# Mutating an antibody Fv against the RNA polymerase omega subunit

## The starting interface

The starting design is an antibody Fv whose heavy chain (HC) and light chain (LC) both touch the target, the omega subunit of bacterial DNA-directed RNA polymerase. All structures and binding effects here are computed rather than measured, so experiments might show something different.

Target sequence: MNVELIEKARVRVPSIPVLVNLVSKRVRQLNMGERPFVKPLSADEDKSDIALREIADGLLIAEVDFGAIARAEAAHSRWSE

Starting design: VH: QVQLVQSGAEVKKPGSSVKVSCKASGGTLDTPLFSWVRQAPGQGLEWMGWITTFTGNTNYAQKFQGRVIITADESSNTAYMELNSLKSEDTAVYYCAKPPYERRGGILTVSTGGLTIWGQGTMVTVSS VL: DIVLTQTPLSLPVSLGDQASISCRSSQSLLYSNGNTYLHWYLQKPGQSPKLLIYKVSNRESGVPDRFSGSGSGTDFTLKISRVEAEDLGVYFCSQNLETPDYTFGAGTKLELK

In silico complex, binder last:
Amino acid sequence: MNVELIEKARVRVPSIPVLVNLVSKRVRQLNMGERPFVKPLSADEDKSDIALREIADGLLIAEVDFGAIARAEAAHSRWSE
Amino acid sequence: QVQLVQSGAEVKKPGSSVKVSCKASGGTLDTPLFSWVRQAPGQGLEWMGWITTFTGNTNYAQKFQGRVIITADESSNTAYMELNSLKSEDTAVYYCAKPPYERRGGILTVSTGGLTIWGQGTMVTVSS
Amino acid sequence: DIVLTQTPLSLPVSLGDQASISCRSSQSLLYSNGNTYLHWYLQKPGQSPKLLIYKVSNRESGVPDRFSGSGSGTDFTLKISRVEAEDLGVYFCSQNLETPDYTFGAGTKLELK
Repeated sequence: MNVELIEKARVRVPSIPVLVNLVSKRVRQLNMGERPFVKPLSADEDKSDIALREIADGLLIAEVDFGAIARAEAAHSRWSE
Repeated sequence: QVQLVQSGAEVKKPGSSVKVSCKASGGTLDTPLFSWVRQAPGQGLEWMGWITTFTGNTNYAQKFQGRVIITADESSNTAYMELNSLKSEDTAVYYCAKPPYERRGGILTVSTGGLTIWGQGTMVTVSS
Repeated sequence: DIVLTQTPLSLPVSLGDQASISCRSSQSLLYSNGNTYLHWYLQKPGQSPKLLIYKVSNRESGVPDRFSGSGSGTDFTLKISRVEAEDLGVYFCSQNLETPDYTFGAGTKLELK
């Protein structure tokens, strides 16, 4: 994993154990063919570096940080008023 | 409940600029891919660009490159869209909008299903 | 640049009619993971757009089952089995195959005869 990217991602996810778990889960998704939210810098870019860039941009969030955001967004997703 | 509340309608002369605000209410603006979309009267939607509010990173649609500036002020929980060198064809309702997060594989990712949280819109009229 | 072409631009109906709206993409919206990134929005008069259907055929939470989406590749259809008054407005298809770049169709206005 790129140390500079780890430091950028830690701004969003300060806990190293939480960050490592989030990266591990995202790398699994990317290996299964999920679309990255950031354009890979090359065809061979390490998927852990892709995940770190996504985390630094807030595109991935650890579940522990998320209850209020998820409830607010669910409240706004209704079809009818 | 997070809501996006926009500034009021504006009337502008050609050649001037407009700056529309969008304030997050009931939550924080701290969000990626915070987008601006406009709609000319009787016409379709046009995506203008997005900002990741906490990094300041932006991406602009080619049509608006060089004329649009999207910014965010975390202290006031407000995003802004500034459109310069206004022309009559810039008369439109301007919306702020964002995608939700969705749970997948034990993490939350930004939704790939589109923009679900929208401001109420701001009418900007450009006339002499 | 991905262009979405909607037909018709105006669709006059009576309440209870079946309605069908088409969206054609200038290139395939299928991603290598098997997902197709074509979505439908409804904008009711005086309101902001609301997401109706995502990824071709998935209804957003609370959307009635009289709405259905279908299609693949470049050709997509939104159907309303029985039009109700609350369904009137402008329908837009949208794509986000390349995530930072959203595009929209020109819209189809569903209106009373």

Numbering runs sequentially along each chain and follows no antibody scheme. Binder residues carry HC or LC, and all others belong to the target.

The long CDR-H3 loop lies along a target strand, with HC Leu108 and HC Val110 making backbone hydrogen bonds to Ile61 and Leu59. The LC gathers around a target loop bearing Arg35 and Phe37, while CDR-H1 and CDR-H2 meet Arg12 and the stretch from Asp57 to Leu59. Framework residues touch the target's C-terminal end.

Each step mutates the best design so far, called the parent, and is judged against it.

## HC contacts with the target's charged residues

Step 1, HC D30I + R103Y, ranks worse than the starting design. In the parent, HC Asp30 forms a salt bridge with Arg12, and HC Arg103 forms one with Glu63. Neither replacement is charged, and the variant cannot be placed reliably on the target. The loss of charge pairing is a plausible cause, though the two mutations cannot be judged separately.

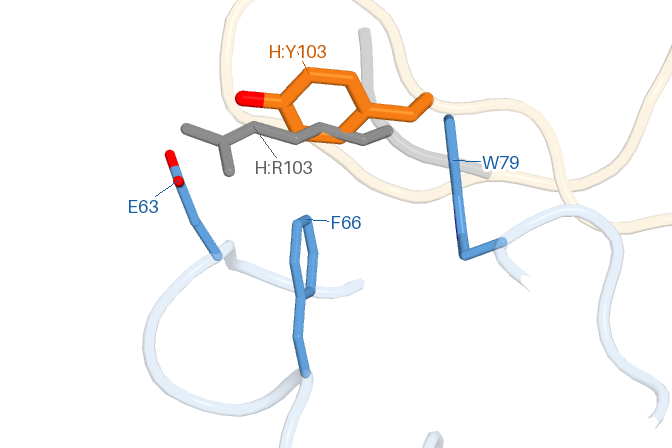
HC R103Y is shown with target Glu63, Phe66 and Trp79, with the old side chain gray, the new one orange and target residues blue. Dashes in these pictures mark polar contacts in a single prediction; some don't hold up in repeat predictions, and the text doesn't count them.

Step 2, HC T109Y + T112E, gives higher predicted affinity. Like the threonine before it, HC Tyr109 rests against Phe37 and Leu60, but it also reaches Gln29 and hydrogen bonds to it. HC Glu112 keeps its predecessor's contact with Phe37 and adds a salt bridge to Arg35.

Nearby, HC Gly106 gains a backbone hydrogen bond with Glu63, while HC Arg104 lets go of Gln29 and Glu34. This step alone cannot say which mutation matters more. Both are carried forward in the new parent.

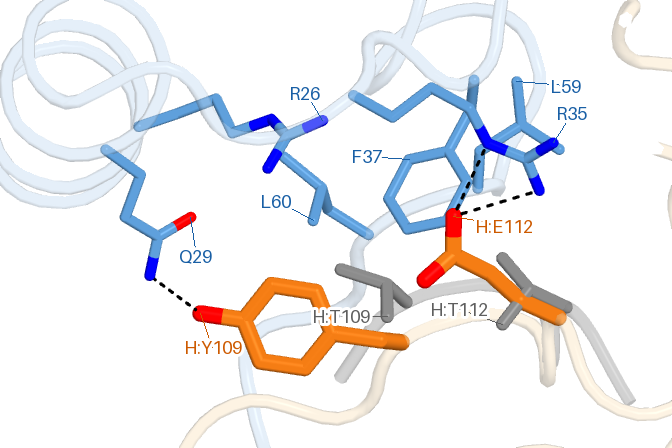
HC T109Y + T112E is shown with target Gln29, Arg35, Phe37 and Leu60.

## The LC around Arg35 and the middle of CDR-H3

With step 3, LC N96S, predicted affinity is far lower. LC Asn96 hydrogen bonds to Arg35 through its backbone, and serine keeps that bond. LC Thr99 loses its packing against Arg35, however, and HC Leu108 gains contact with Phe66. These small changes hardly explain so large a drop. Asparagine may help shape CDR-L3, which would make its side chain important even though the contact uses the backbone.

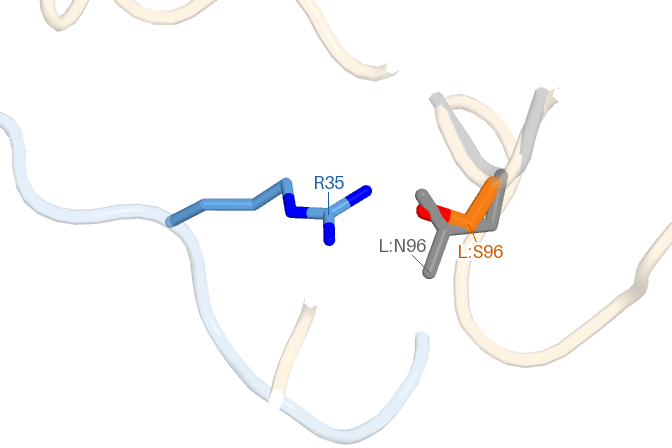
LC N96S is shown beside target Arg35.

Step 4, HC G105F, is predicted to weaken binding. HC Gly105 only grazes Lys25, and the much larger phenylalanine does no more, so its ring finds no surface to bury. Glycine can adopt backbone angles that other residues find costly, and the loop may need that freedom here.

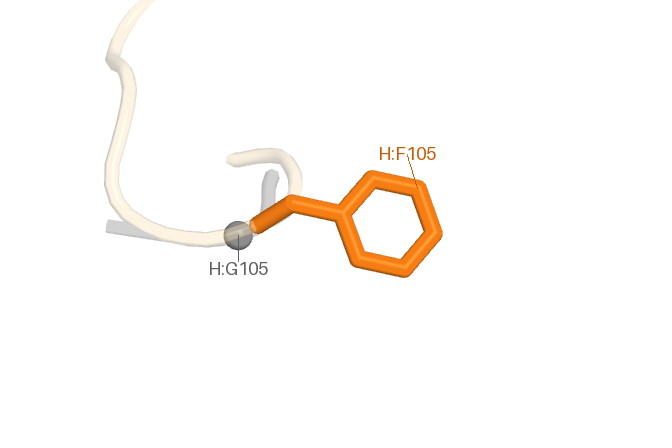
HC G105F is shown, with no target residue near enough to be drawn.

Step 5, LC Y37Q, is predicted to be very damaging. LC Tyr37 lies against Arg35 in the parent, whereas the glutamine variant has no dependable modelled position on the target. An aromatic ring offers a broad face to arginine's flat, charged end, and a flexible amide is probably a poor substitute.

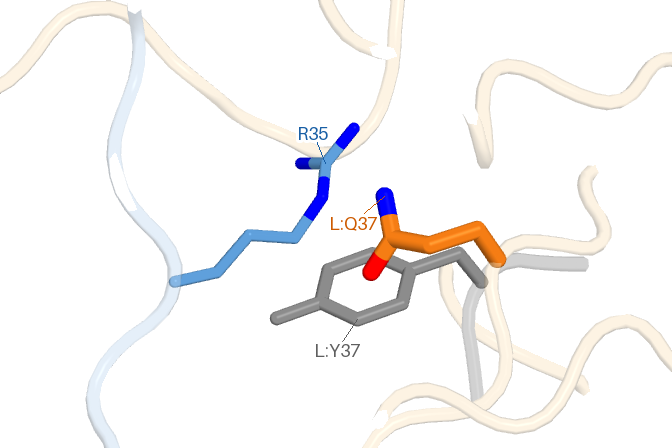
LC Y37Q is shown next to target Arg35.

Step 6 combines HC R103K + LC Y31S and ranks far worse. In the parent, HC Arg103 lies against Glu63 and forms a salt bridge with it, while LC Tyr31 is another ring touching Arg35. Lysine keeps the charge but lacks arginine's hydrogen-bonding geometry, and serine removes the ring. The modelled complex becomes too uncertain to read, and either mutation or both could be responsible. The parent from step 2 stays.

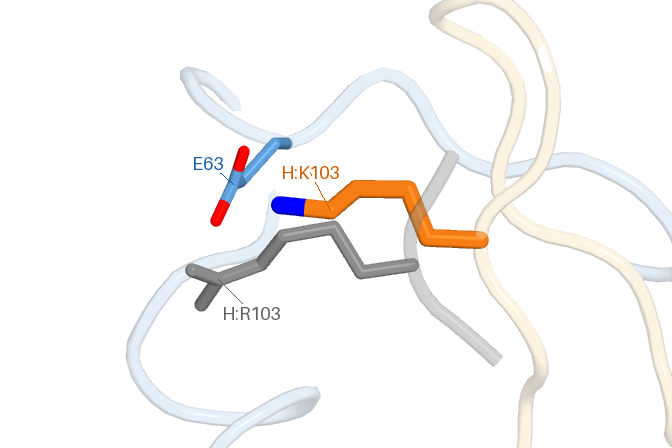
HC R103K is shown with target Glu63, with the variant laid onto the parent's pose.

## The surface around Phe37

Step 7, HC Y109T, is predicted to be harmless, ranking about level with the parent. The restored threonine still touches Phe37 and Leu60. The tyrosine's hydrogen bond to Gln29 disappears, as does the bond between HC Gly106 and Glu63, but HC Arg104 recovers its contacts with Gln29 and Glu34. The two arrangements seem to be an even trade.

This variant differs from the start only by HC T112E, which points to the glutamate as the main source of the gain in step 2. With no advantage to reverting, the parent keeps HC Tyr109.

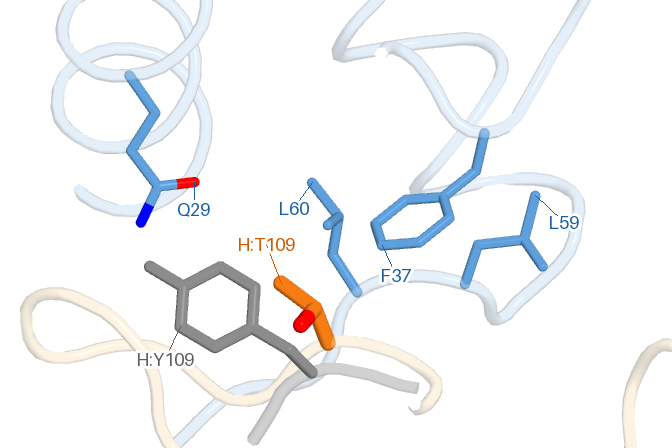
HC Y109T is shown with target Gln29, Phe37, Leu59 and Leu60.

Step 8, HC E112D, is predicted to weaken binding greatly. HC Glu112 pairs with Arg35 and leans on Phe37, but aspartate, one methylene shorter, scarcely reaches either. A new contact between LC Asn33 and Glu34 does not make up for this. Negative charge alone appears insufficient, since the side chain must also be long enough to deliver it.

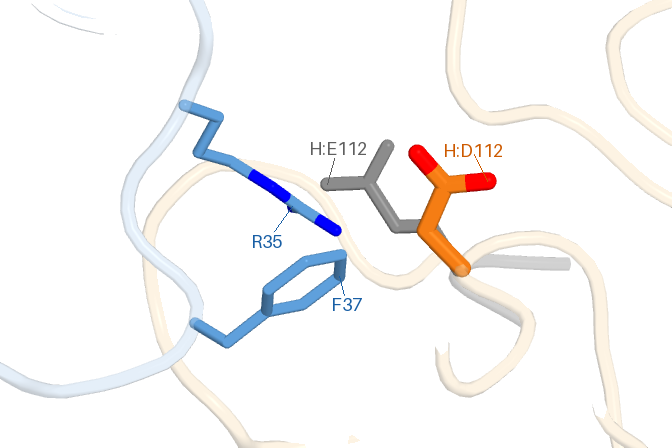
HC E112D is shown with target Arg35 and Phe37.

For step 9, HC Y109E, predicted affinity is lower. Glutamate retains the hydrogen bond to Gln29 and the contacts with Phe37 and Leu60, but the binder shifts on the target. HC Arg104 and LC Asn33 engage Glu34, and HC Gly106 loses its bond to Glu63.

That bond is also absent with threonine, at no apparent cost. A likelier problem is placing a charge against hydrophobic Phe37 and Leu60, where both uncharged residues fare better.

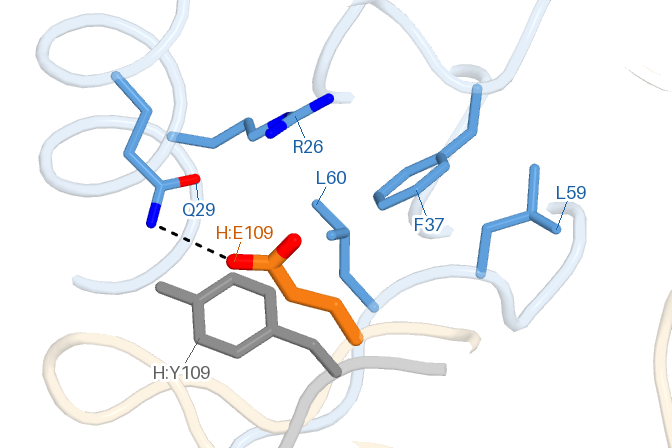
HC Y109E is shown with target Arg26, Gln29, Phe37 and Leu60.

Step 10, LC P100F, is predicted to be advantageous. LC Pro100 has no consistent contact with the target, whereas phenylalanine reaches Phe37. Bringing two aromatic rings together probably buries more nonpolar surface. Unlike the phenylalanine in step 4, this one has a partner within reach. The variant becomes the parent.

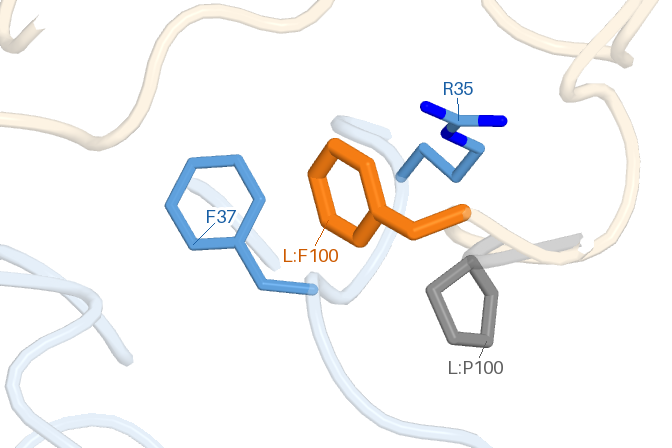
LC P100F is shown with target Arg35 and Phe37.

## The Asp57 to Ile61 stretch and its surroundings

Step 11, HC Y101P, ranks far worse. HC Tyr101 hydrogen bonds to the backbone of Gly58 and rests on Ile61. Proline has neither the hydroxyl nor the reach to do this, and it also restricts the loop's backbone. No trustworthy arrangement of the complex emerges, so these effects cannot be separated.

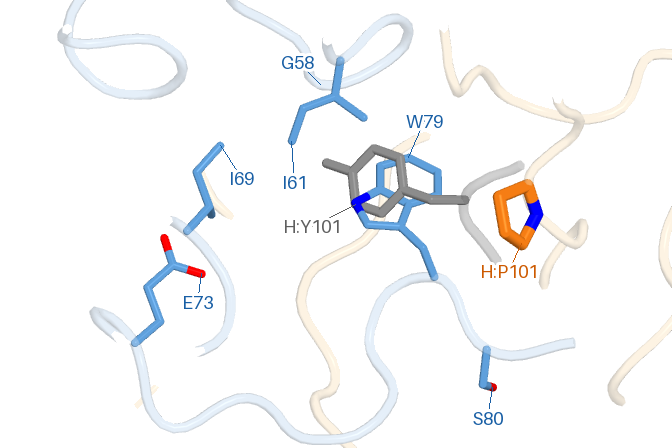
HC Y101P is shown with target Gly58, Ile61, Ile69 and Glu73.

Step 12, HC I107E, is predicted to be tolerated, with essentially no change in rank. HC Ile107 touches Leu22, Lys25 and Leu60. Glutamate gives up Leu60, keeps the other contacts and forms a salt bridge with Lys25, while HC Arg103 gains contact with Phe66. The charge pairing may simply offset the lost hydrophobic packing. The parent retains isoleucine.

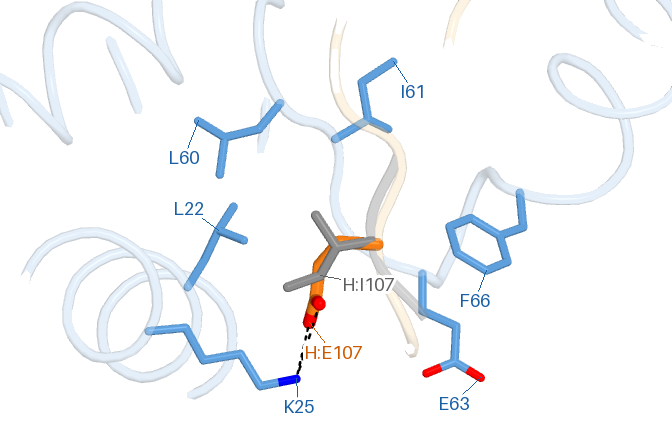
HC I107E is shown with target Leu22, Lys25 and Leu60.

In step 13, HC K98P leaves predicted affinity about the same. HC Lys98 pairs with Glu73 in the starting design, but it has no lasting target contact in the current parent, and neither does proline. Small changes elsewhere seem to cancel out: HC Leu29 takes up contact with Ile61 as HC Tyr101 loses it, for example. The mutation is not carried forward.

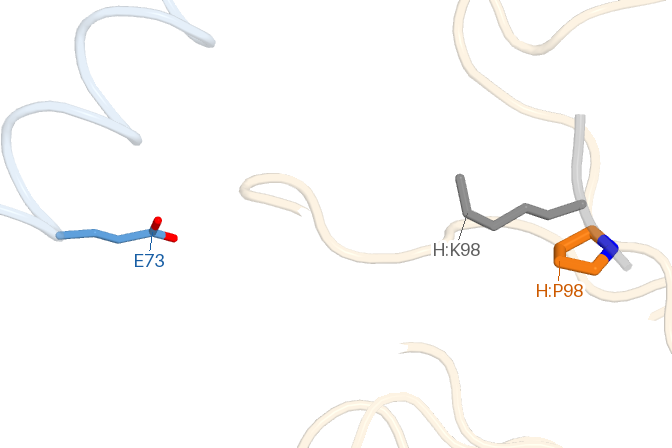
HC K98P is shown with target Glu73.

Step 14, HC Y101Q + LC N33R, is predicted to be very harmful. HC Gln101 loses the tyrosine's hydrogen bond to Gly58 and only brushes Ile61. LC Asn33 sits lightly against Gly33, Glu34 and Arg35, and arginine holds no stable contact there despite the nearby acid. The result fits step 11 in suggesting that HC Tyr101 matters, but the LC mutation may share the blame.

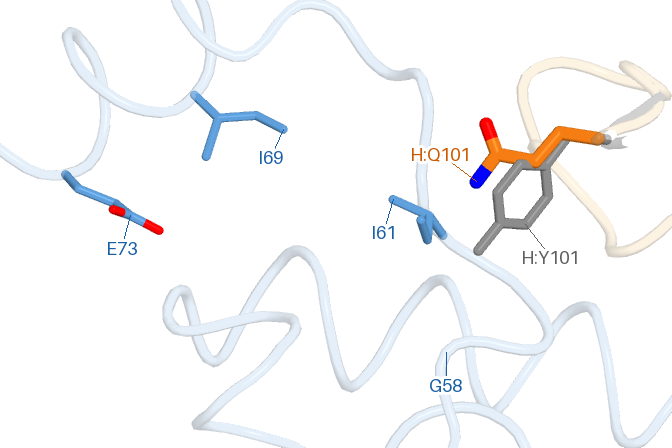
HC Y101Q is shown with target Gly58, Ile61, Ile69 and Glu73.

Step 15, HC T52V, is predicted to strengthen binding. Threonine and valine have nearly the same shape, and both lie against Asp57, so the contacts do not explain the gain. One possibility is that a methyl group suits this covered spot better than a hydroxyl with no hydrogen bond to the target. The mutation is kept.

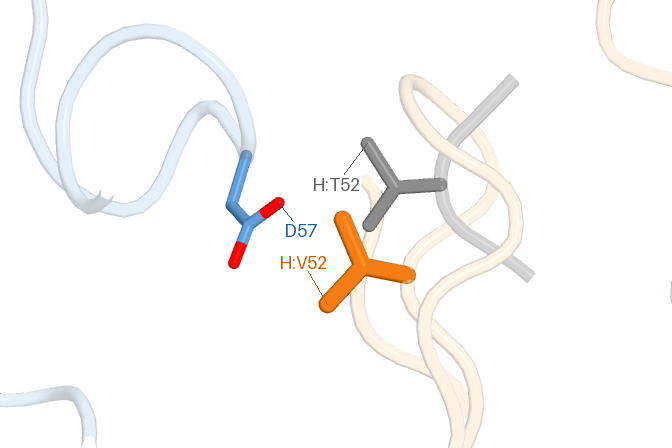
HC T52V is shown beside target Asp57.

## What the target asks of a binder

The best design overall carries HC T52V + T109Y + T112E and LC P100F. It ranks far better than the start, and its interface is modelled with confidence.

Final design: VH: QVQLVQSGAEVKKPGSSVKVSCKASGGTLDTPLFSWVRQAPGQGLEWMGWIVTFTGNTNYAQKFQGRVIITADESSNTAYMELNSLKSEDTAVYYCAKPPYERRGGILYVSEGGLTIWGQGTMVTVSS VL: DIVLTQTPLSLPVSLGDQASISCRSSQSLLYSNGNTYLHWYLQKPGQSPKLLIYKVSNRESGVPDRFSGSGSGTDFTLKISRVEAEDLGVYFCSQNLETFDYTFGAGTKLELK

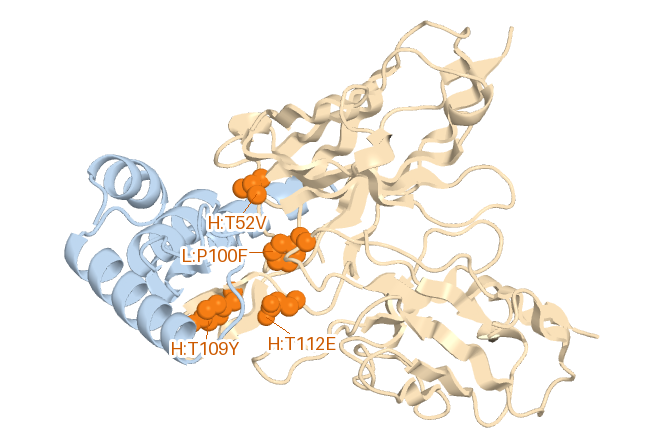
The whole final complex is shown with the target pale blue, the binder pale orange and the side chains that differ from the start as orange spheres.

The predictions favor a binder that surrounds Arg35 and Phe37. Arg35 is best served by the long acidic side chain of HC Glu112 and the ring of LC Tyr37, with LC Asn96 left in place and LC Tyr31 probably worth keeping. Phe37 favors an aromatic partner at LC 100 and an uncharged residue, tyrosine or threonine, at HC 109.

Along the target's strand, the preferred designs keep the backbone pairing of HC Leu108 and HC Val110, with HC Tyr101 reaching Gly58 and Ile61. Valine is favored over threonine at HC 52. HC Arg103 opposite Glu63 looks worth preserving, although it is only changed alongside other mutations. HC 98 tolerates proline and HC 107 tolerates glutamate, without predicted gain.

The predictions argue against shortening the acid at HC 112, putting a negative charge at HC 109, replacing HC Gly105 with a bulky ring, or removing the tyrosines that rest on Arg35 and Ile61.